# Varying a nanobody against an L7Ae-family protein

A phenylalanine projects from a helix at this binding site, with a second helix and a short strand nearby. The target is a ribosomal protein L7Ae/L30e/S12e/Gadd45 domain-containing protein from an Acidobacteriota bacterium. All structures and outcomes here were predicted by a model, and none was tested experimentally.

Target sequence: MTKDQAVASPETLFGFAVRARILLVGRDNIARARGRLHFVLVTEDLSANSRDEILEDFRHYPVVACYTSAELEKLLGVRNTKVVGFRKSTLAQSIYLALKEHRIHSPA

Starting nanobody: EVQLVESGGGLVQPGGSLRLSCAASGFTYSDIISSWVRQAPGKGLEWVSYIDTDGDTTNYADSVKGRFTISRDNSKNTLYLQMNSLRAEDTASYYCARLVLADPVVIVWGQGTLVTVSS

This is the structural model for those sequences.
Amino acid sequence: MTKDQAVASPETLFGFAVRARILLVGRDNIARARGRLHFVLVTEDLSANSRDEILEDFRHYPVVACYTSAELEKLLGVRNTKVVGFRKSTLAQSIYLALKEHRIHSPA
Amino acid sequence: EVQLVESGGGLVQPGGSLRLSCAASGFTYSDIISSWVRQAPGKGLEWVSYIDTDGDTTNYADSVKGRFTISRDNSKNTLYLQMNSLRAEDTASYYCARLVLADPVVIVWGQGTLVTVSS
Repeated sequence: MTKDQAVASPETLFGFAVRARILLVGRDNIARARGRLHFVLVTEDLSANSRDEILEDFRHYPVVACYTSAELEKLLGVRNTKVVGFRKSTLAQSIYLALKEHRIHSPA
Repeated sequence: EVQLVESGGGLVQPGGSLRLSCAASGFTYSDIISSWVRQAPGKGLEWVSYIDTDGDTTNYADSVKGRFTISRDNSKNTLYLQMNSLRAEDTASYYCARLVLADPVVIVWGQGTLVTVSS
């Protein structure tokens, strides 16, 4: 029984995120979801200028930096995507906690 | 410590119905995401269904949509899967999986319950 309990991998959590339909792909979609947004993920291969723009635009939201665009495609099934938003939900909170080592912005 | 026990599996004819249960023990509920996952003999894991904490959001694999219904009874700390119009391809071990909001986030699996759909 206890051996069937494990730390949830980001891969597992992202599989749930797809199935729960909490993903917002692209900067415009994320911007329209302000108020219902939990956090933003940017890929490691996002340019420094684009990253700076995201951090300013979403300064009131947590931001994590993790994965390449190619890895995100494997995890989430999204193509050519470097910025993803997560709608407010218990699942988004779980993913945010799982990625705590990758946080690049944490508003008060 | 959370423990999950599935039940309700068995042998059933094609077109038949079964209701699977997954009882959780060892904690008072809070912020749990739940799913059913199955594994056919010799195959990998296949996600079947998802339900959020308050049961408002559900989703299903295309292969079971319209035939299976996931539900939960939070007062009994129990997850259900109603399986109707069963087919031979539904033969599998069925596992419940629950995400527990903690630091770190934990996934808990049941031991599985076998469903065999055969004439």

Numbering runs sequentially along each chain, without an antibody scheme. Every mutation was in the binder, and each variant was built on and compared with the best design so far.

## D to E at position 31, I to H at 33, L to N at 101

Binder D31 touched target T90, I33 lay against target F16 and L91, and L101 met target Q93. The variant ranked far worse and could not be placed reliably. Making two hydrophobic side chains polar may have been costly, though no mutation was isolated.

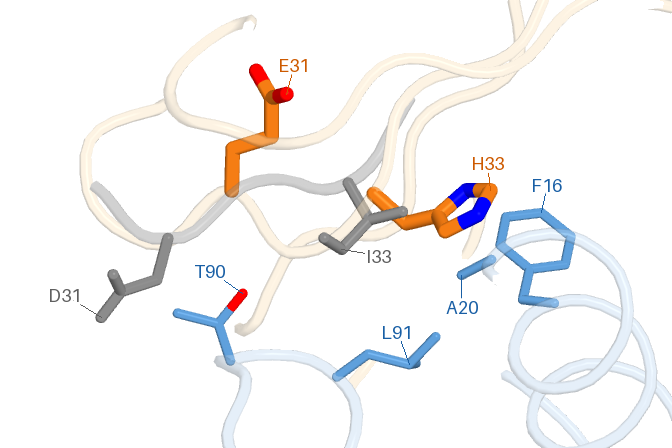
Mutations at positions 31 and 33 near target F16, T90 and L91, with old side chains gray, new ones orange and target residues blue. Here and below, any dashes link polar atoms that lie close in one sampled model; the text goes by what most predictions agree on, which may be fewer bonds.

## D to Y at position 31, L to W at 99, L to D at 101

Binder L99 rested on target L13 and F16, while D31 and L101 met the target's second helix. Predicted binding was much weaker, with no dependable pose. Either added bulk or a new charge could have been responsible.

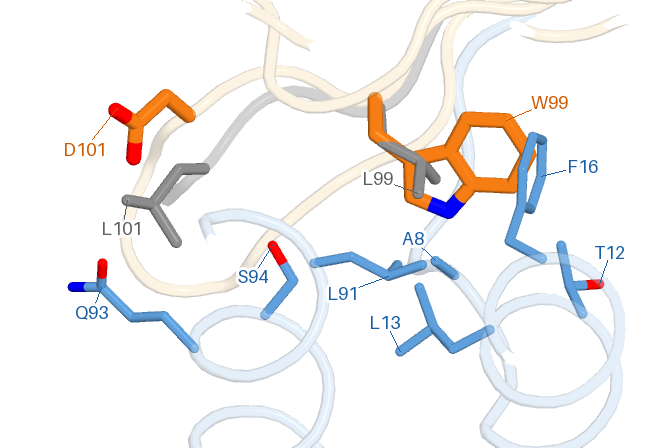
Mutations at positions 99 and 101, overlaid on the earlier pose near target L13, F16 and Q93.

## I to F at position 33, T to F at 57, V to Q at 105

Binder I33 contacted target F16 and L91, and T57 grazed target A20. V105 formed a backbone hydrogen bond with target A8 and leaned on target S94 and L97. The set was computed to be very unfavorable, leaving the pose uncertain. Glutamine may have been too long and polar for the valine's place.

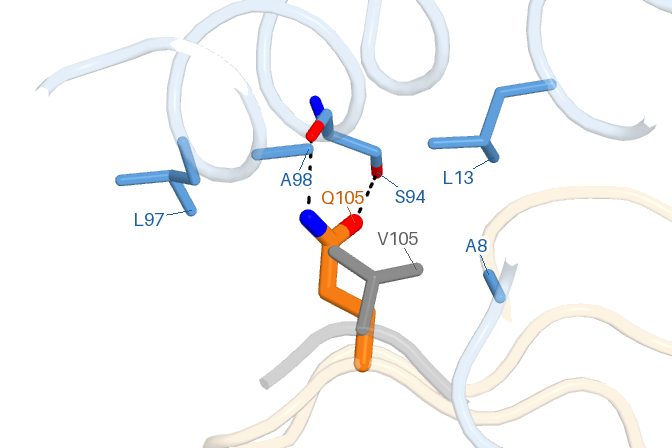
V to Q at position 105, near target A8, S94 and L97.

## D to V at position 31, T to N at 57, V to T at 106

The old residues touched target T90, A20 and Q5, respectively. Predicted affinity hardly changed. Binder V31 let go of T90, but neighboring I32 reached target T90 and L91. Binder N57 hydrogen-bonded to the A20 backbone, and T106, shaped much like valine, touched target Q5 and A6.

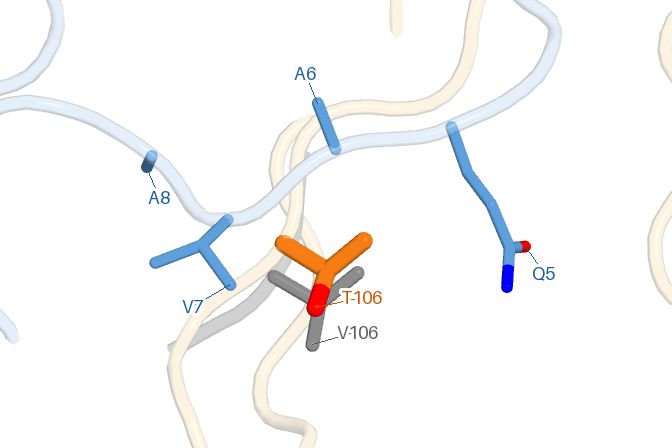
V to T at position 106, beside target Q5 through A8.

## L to Y at position 99

This CDR3 leucine sat against target L13 and F16. Its replacement was predicted to be very harmful, and no reliable complex emerged. With only one mutation, the loss could be assigned: the nonpolar patch probably had no room for a rigid ring tipped with a hydroxyl.

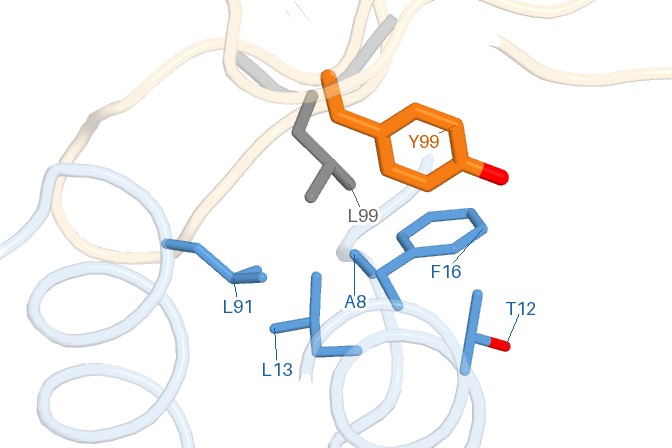
L to Y at position 99, near target L13, F16 and L91.

## I to V at position 32

Binder I32, in CDR1, had no consistent target contact. The variant ranked better and became the best design so far. Valine had none either, but binder L101 gained contact with target L91. The smaller side chain may have let the loops settle differently.

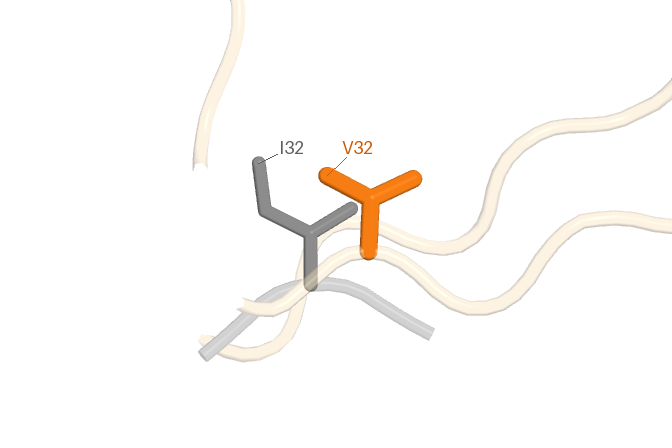
I to V at position 32, with no target residue close enough to draw.

## S to R at position 35, N to Q at 59, L to Y at 99

Binder S35 and L99 bordered target F16, and N59 hydrogen-bonded to target R21 and the R19 backbone. Predicted affinity was far lower, and the placement was unresolved. Tyrosine at 99 had done as much alone, so little could be learned about the other mutations.

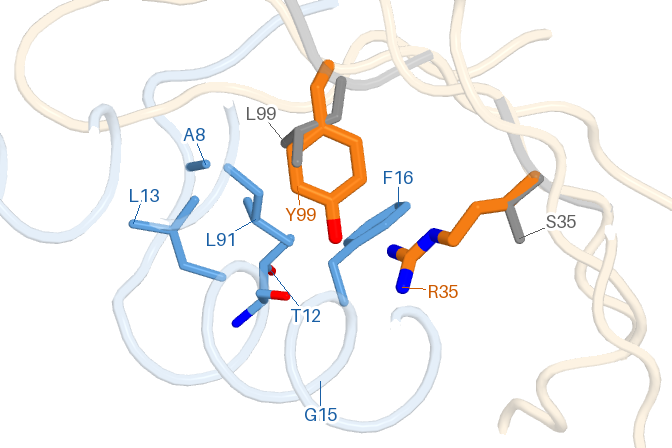
Mutations at positions 35 and 99, overlaid on the earlier pose around target L13 and F16.

## D to Q at position 31, N to T at 59, A to N at 102

Binder D31 met target T90, N59 bonded to target R19 and R21, and A102 brushed target S94. Together the mutations were predicted to be harmless but no help. Binder T59 kept the bond to the R19 backbone and simply rested against R21, while Q31 and N102 made little or no contact. These positions appeared tolerant.

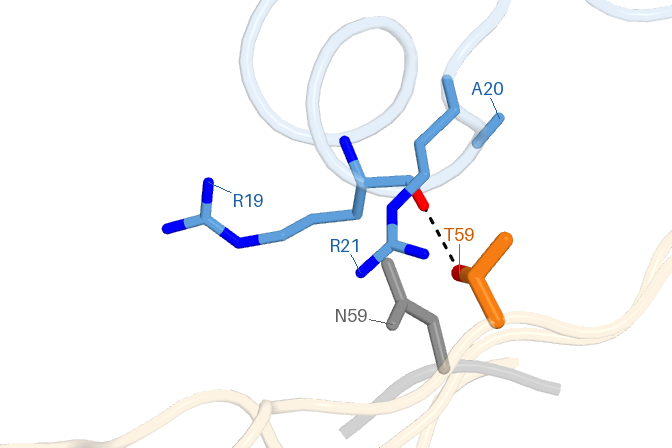
N to T at position 59, beside target R19, A20 and R21.

## P to E at position 104

The CDR3 proline lay against target V7. Predicted binding was weaker after the swap. Glutamate still touched V7, but contacts shifted elsewhere: binder V32 reached the second helix, while D31, S35 and L101 each lost a contact. Proline's rigidity may have helped shape the loop.

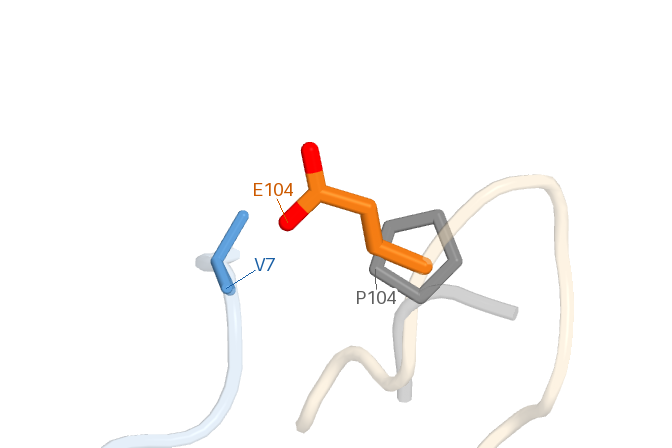
P to E at position 104, next to target V7.

## S to R at position 30, D to F at 52, D to E at 54

None of these residues had a lasting target contact. The combination was computed to be favorable, and all three mutations were carried forward. In CDR2, F52 lay against target A20 and L91, and the longer E54 hydrogen-bonded to target T90, including its backbone. Binder R30 remained unengaged. Elsewhere, binder V32 gained T90 and L91 as D31 and I33 lost them. Covering nonpolar surface and adding hydrogen bonds plausibly helped, but the shares could not be separated.

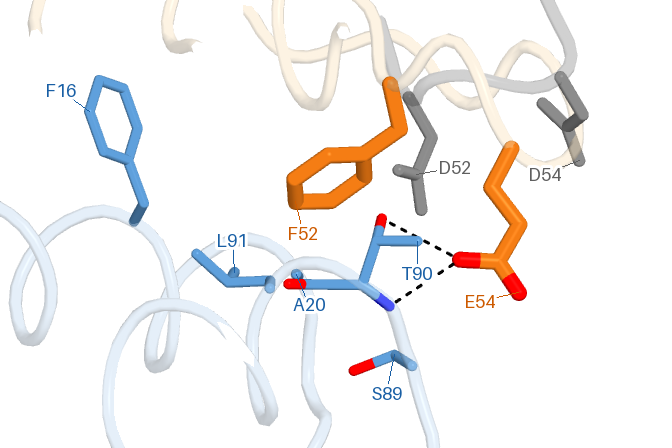
Mutations at positions 52 and 54, near target A20, T90 and L91.

## I to L at position 33

Binder I33 now touched only target F16. The variant ranked about level and was not kept. Leucine, equally large and nonpolar, preserved that contact, while binder R30 and E54 settled against target T90.

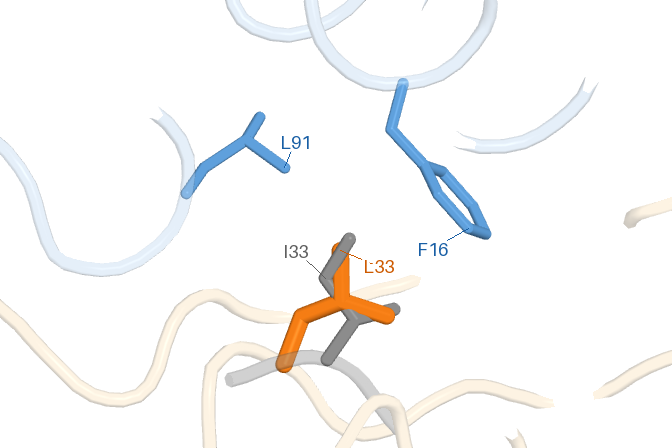
I to L at position 33, near target F16 and L91.

## I to L at position 107

Binder I107 made a backbone hydrogen bond with target A6 and touched target A8. Predicted affinity was essentially unchanged. Leucine kept the bond, which needs no particular side chain, but lost A8. Binder L45 and W109 picked up target M1.

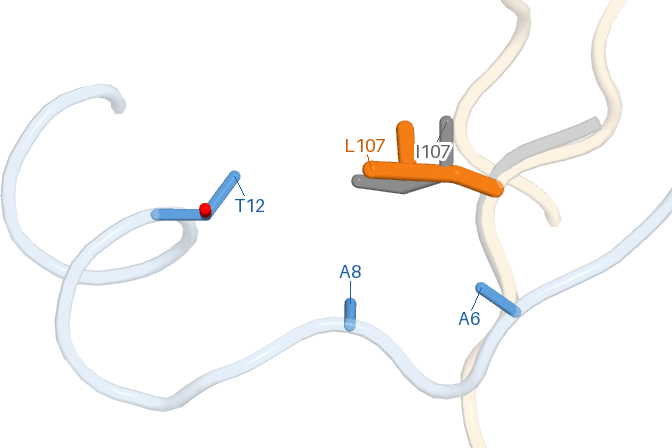
I to L at position 107, near target A6, A8 and T12.

## T to V at position 53, A to G at 102, I to L at 107

Binder T53 had no regular partner, A102 skimmed target L97, and I107 engaged target A6 and A8. The set was computed to be neutral. Binder L107 again kept only its backbone bond, and L101 took over target L97 from D103 and V105, apparently an even trade.

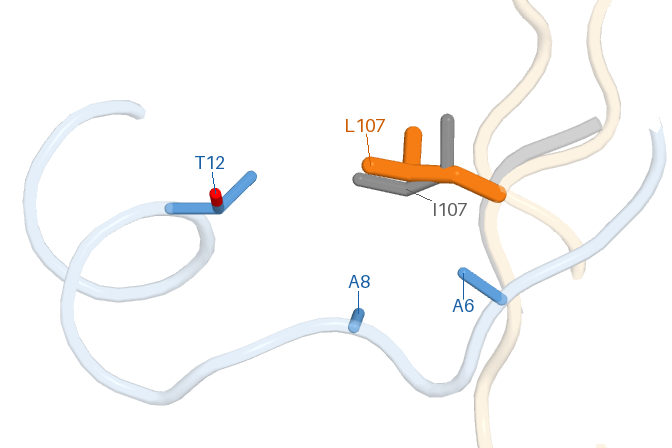
I to L at position 107 in this variant, with target A6, A8 and T12.

## I to L at position 33, A to G at 102, I to L at 107

Binder I33 contacted target F16, A102 just reached target L97, and I107 lay along target A6 and A8. This variant ranked worse. Binder E54 lost a hydrogen bond to target T90, and D103 lost target L97. Since each leucine was neutral alone, glycine may have loosened CDR3, although the preceding variant had tolerated it.

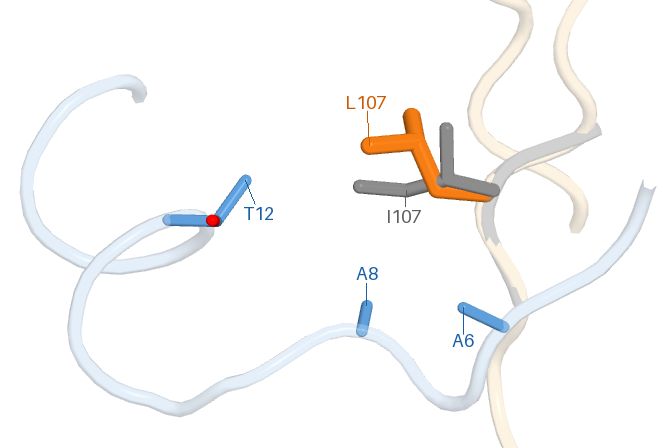
I to L at position 107, shown against target A6, A8 and T12.

## V to N at position 105, I to V at 107, V to H at 108

Binder V105 and I107 paired with the target's backbone at A8 and A6, and V108 brushed target D4 and Q5. Predicted binding was much weaker, without a trustworthy pose. Asparagine may have been a poor partner for target L97, or the mutations together may have disturbed the pairing.

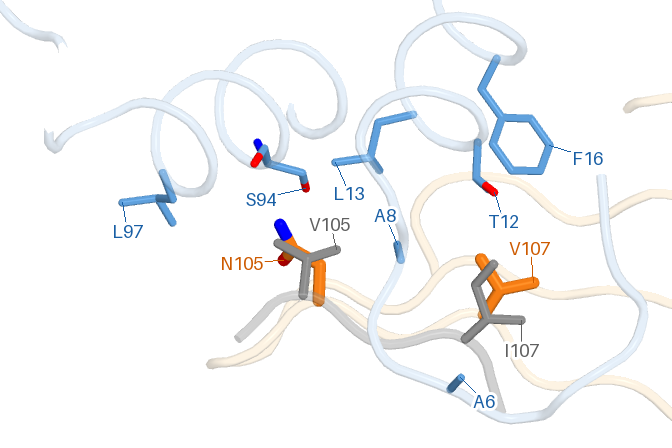
Mutations at positions 105 and 107, near target A6, A8, S94 and L97.

## I to R at position 33, L to N at 101, V to E at 106

Binder I33 met target F16, L101 met target Q93 and S94, and V106 met target Q5 and A6. The mutations were predicted to be severely harmful, and the model found no clear placement. Polar groups replaced hydrophobic contacts throughout, and probably resisted burial.

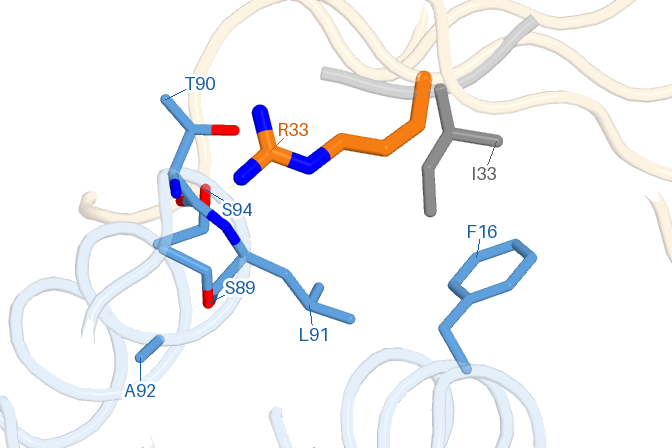
I to R at position 33, overlaid on the earlier pose near target F16 and L91.

## F to W at position 52, L to N at 99, A to F at 102

Binder F52 covered target A20 and L91, L99 touched target L13, and A102 grazed target L97. Predicted affinity fell sharply, and the pose became unreliable. Losing the leucine was a plausible cause, but the larger rings might also have crowded the interface.

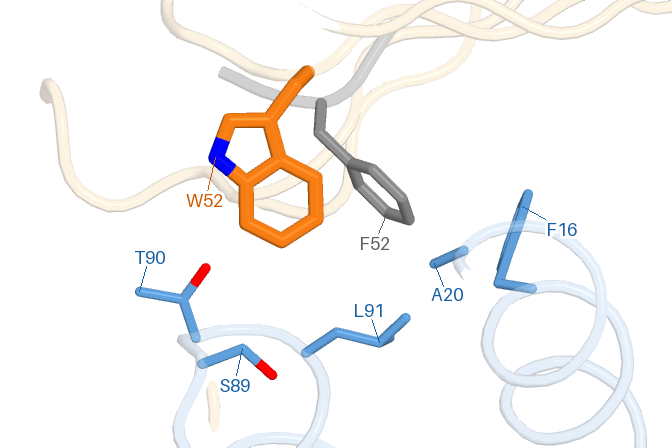
F to W at position 52, overlaid on the earlier pose near target A20 and L91.

## I to L at position 33, T to V at 53, I to L at 107

Binder I33 lay on target F16, T53 had no stable contact, and I107 met target A6 and A8. The variant ranked better, and its mutations were kept. Binder L107 retained its backbone bond and now joined L33 against F16, and E54 rested on target T90. Fuller coverage of F16 may explain the gain. Neither leucine had helped alone, and the contacts did not explain any role for V53.

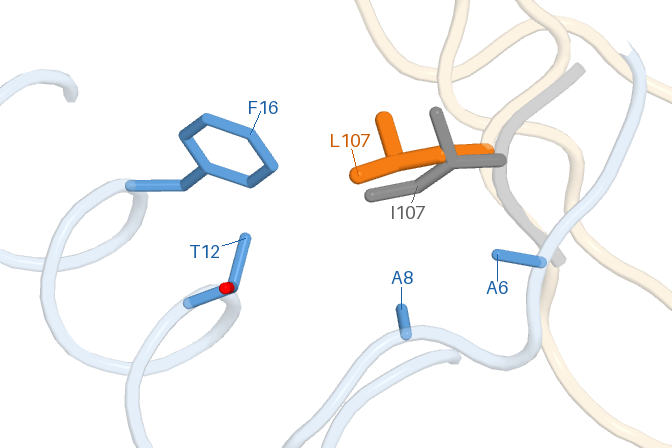
I to L at position 107, near target A6, A8, T12 and F16.

## The resulting design

That variant was the best overall, ranking far better than the start with a confidently predicted interface. It carried R30, V32, L33, F52, V53, E54 and L107.

Final nanobody: EVQLVESGGGLVQPGGSLRLSCAASGFTYRDVLSSWVRQAPGKGLEWVSYIFVEGDTTNYADSVKGRFTISRDNSKNTLYLQMNSLRAEDTASYYCARLVLADPVVLVWGQGTLVTVSS

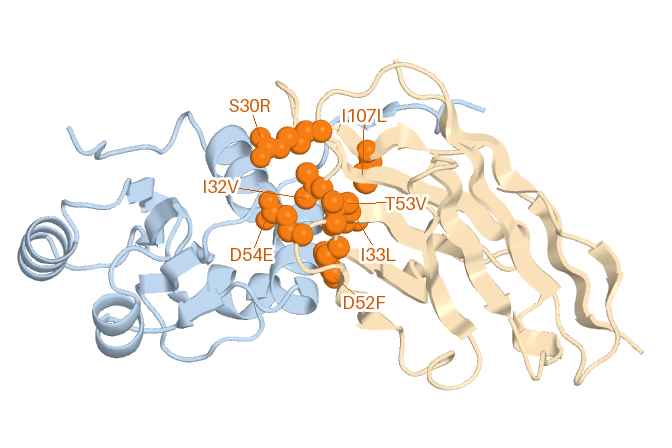
The final complex, with the target pale blue, the binder pale orange and mutated side chains as orange spheres.

## What this target wants

The predictions favored a nonpolar collar around target F16, made of binder L33, W47, Y50, L99 and L107. Leucine suited position 99, and either leucine or isoleucine fitted 33 and 107. They also favored CDR2 reaching the target, with phenylalanine at 52 against target R19 and A20 and glutamate at 54 hydrogen-bonding to target T90, beside a compact valine at 32.

Along the target's N-terminal segment, the favored design paired the backbones of binder V105, L107 and W109 with target A8, A6 and D4. Binder L101 and V105 lay against the second helix, and D103 formed a salt bridge with target K100.

The clearest things to avoid were tyrosine at 99 and glutamate in place of proline at 104. Aromatic or charged residues at 33, and polar ones at 101 or 105, appeared only in variants that ranked far worse, though always alongside other mutations.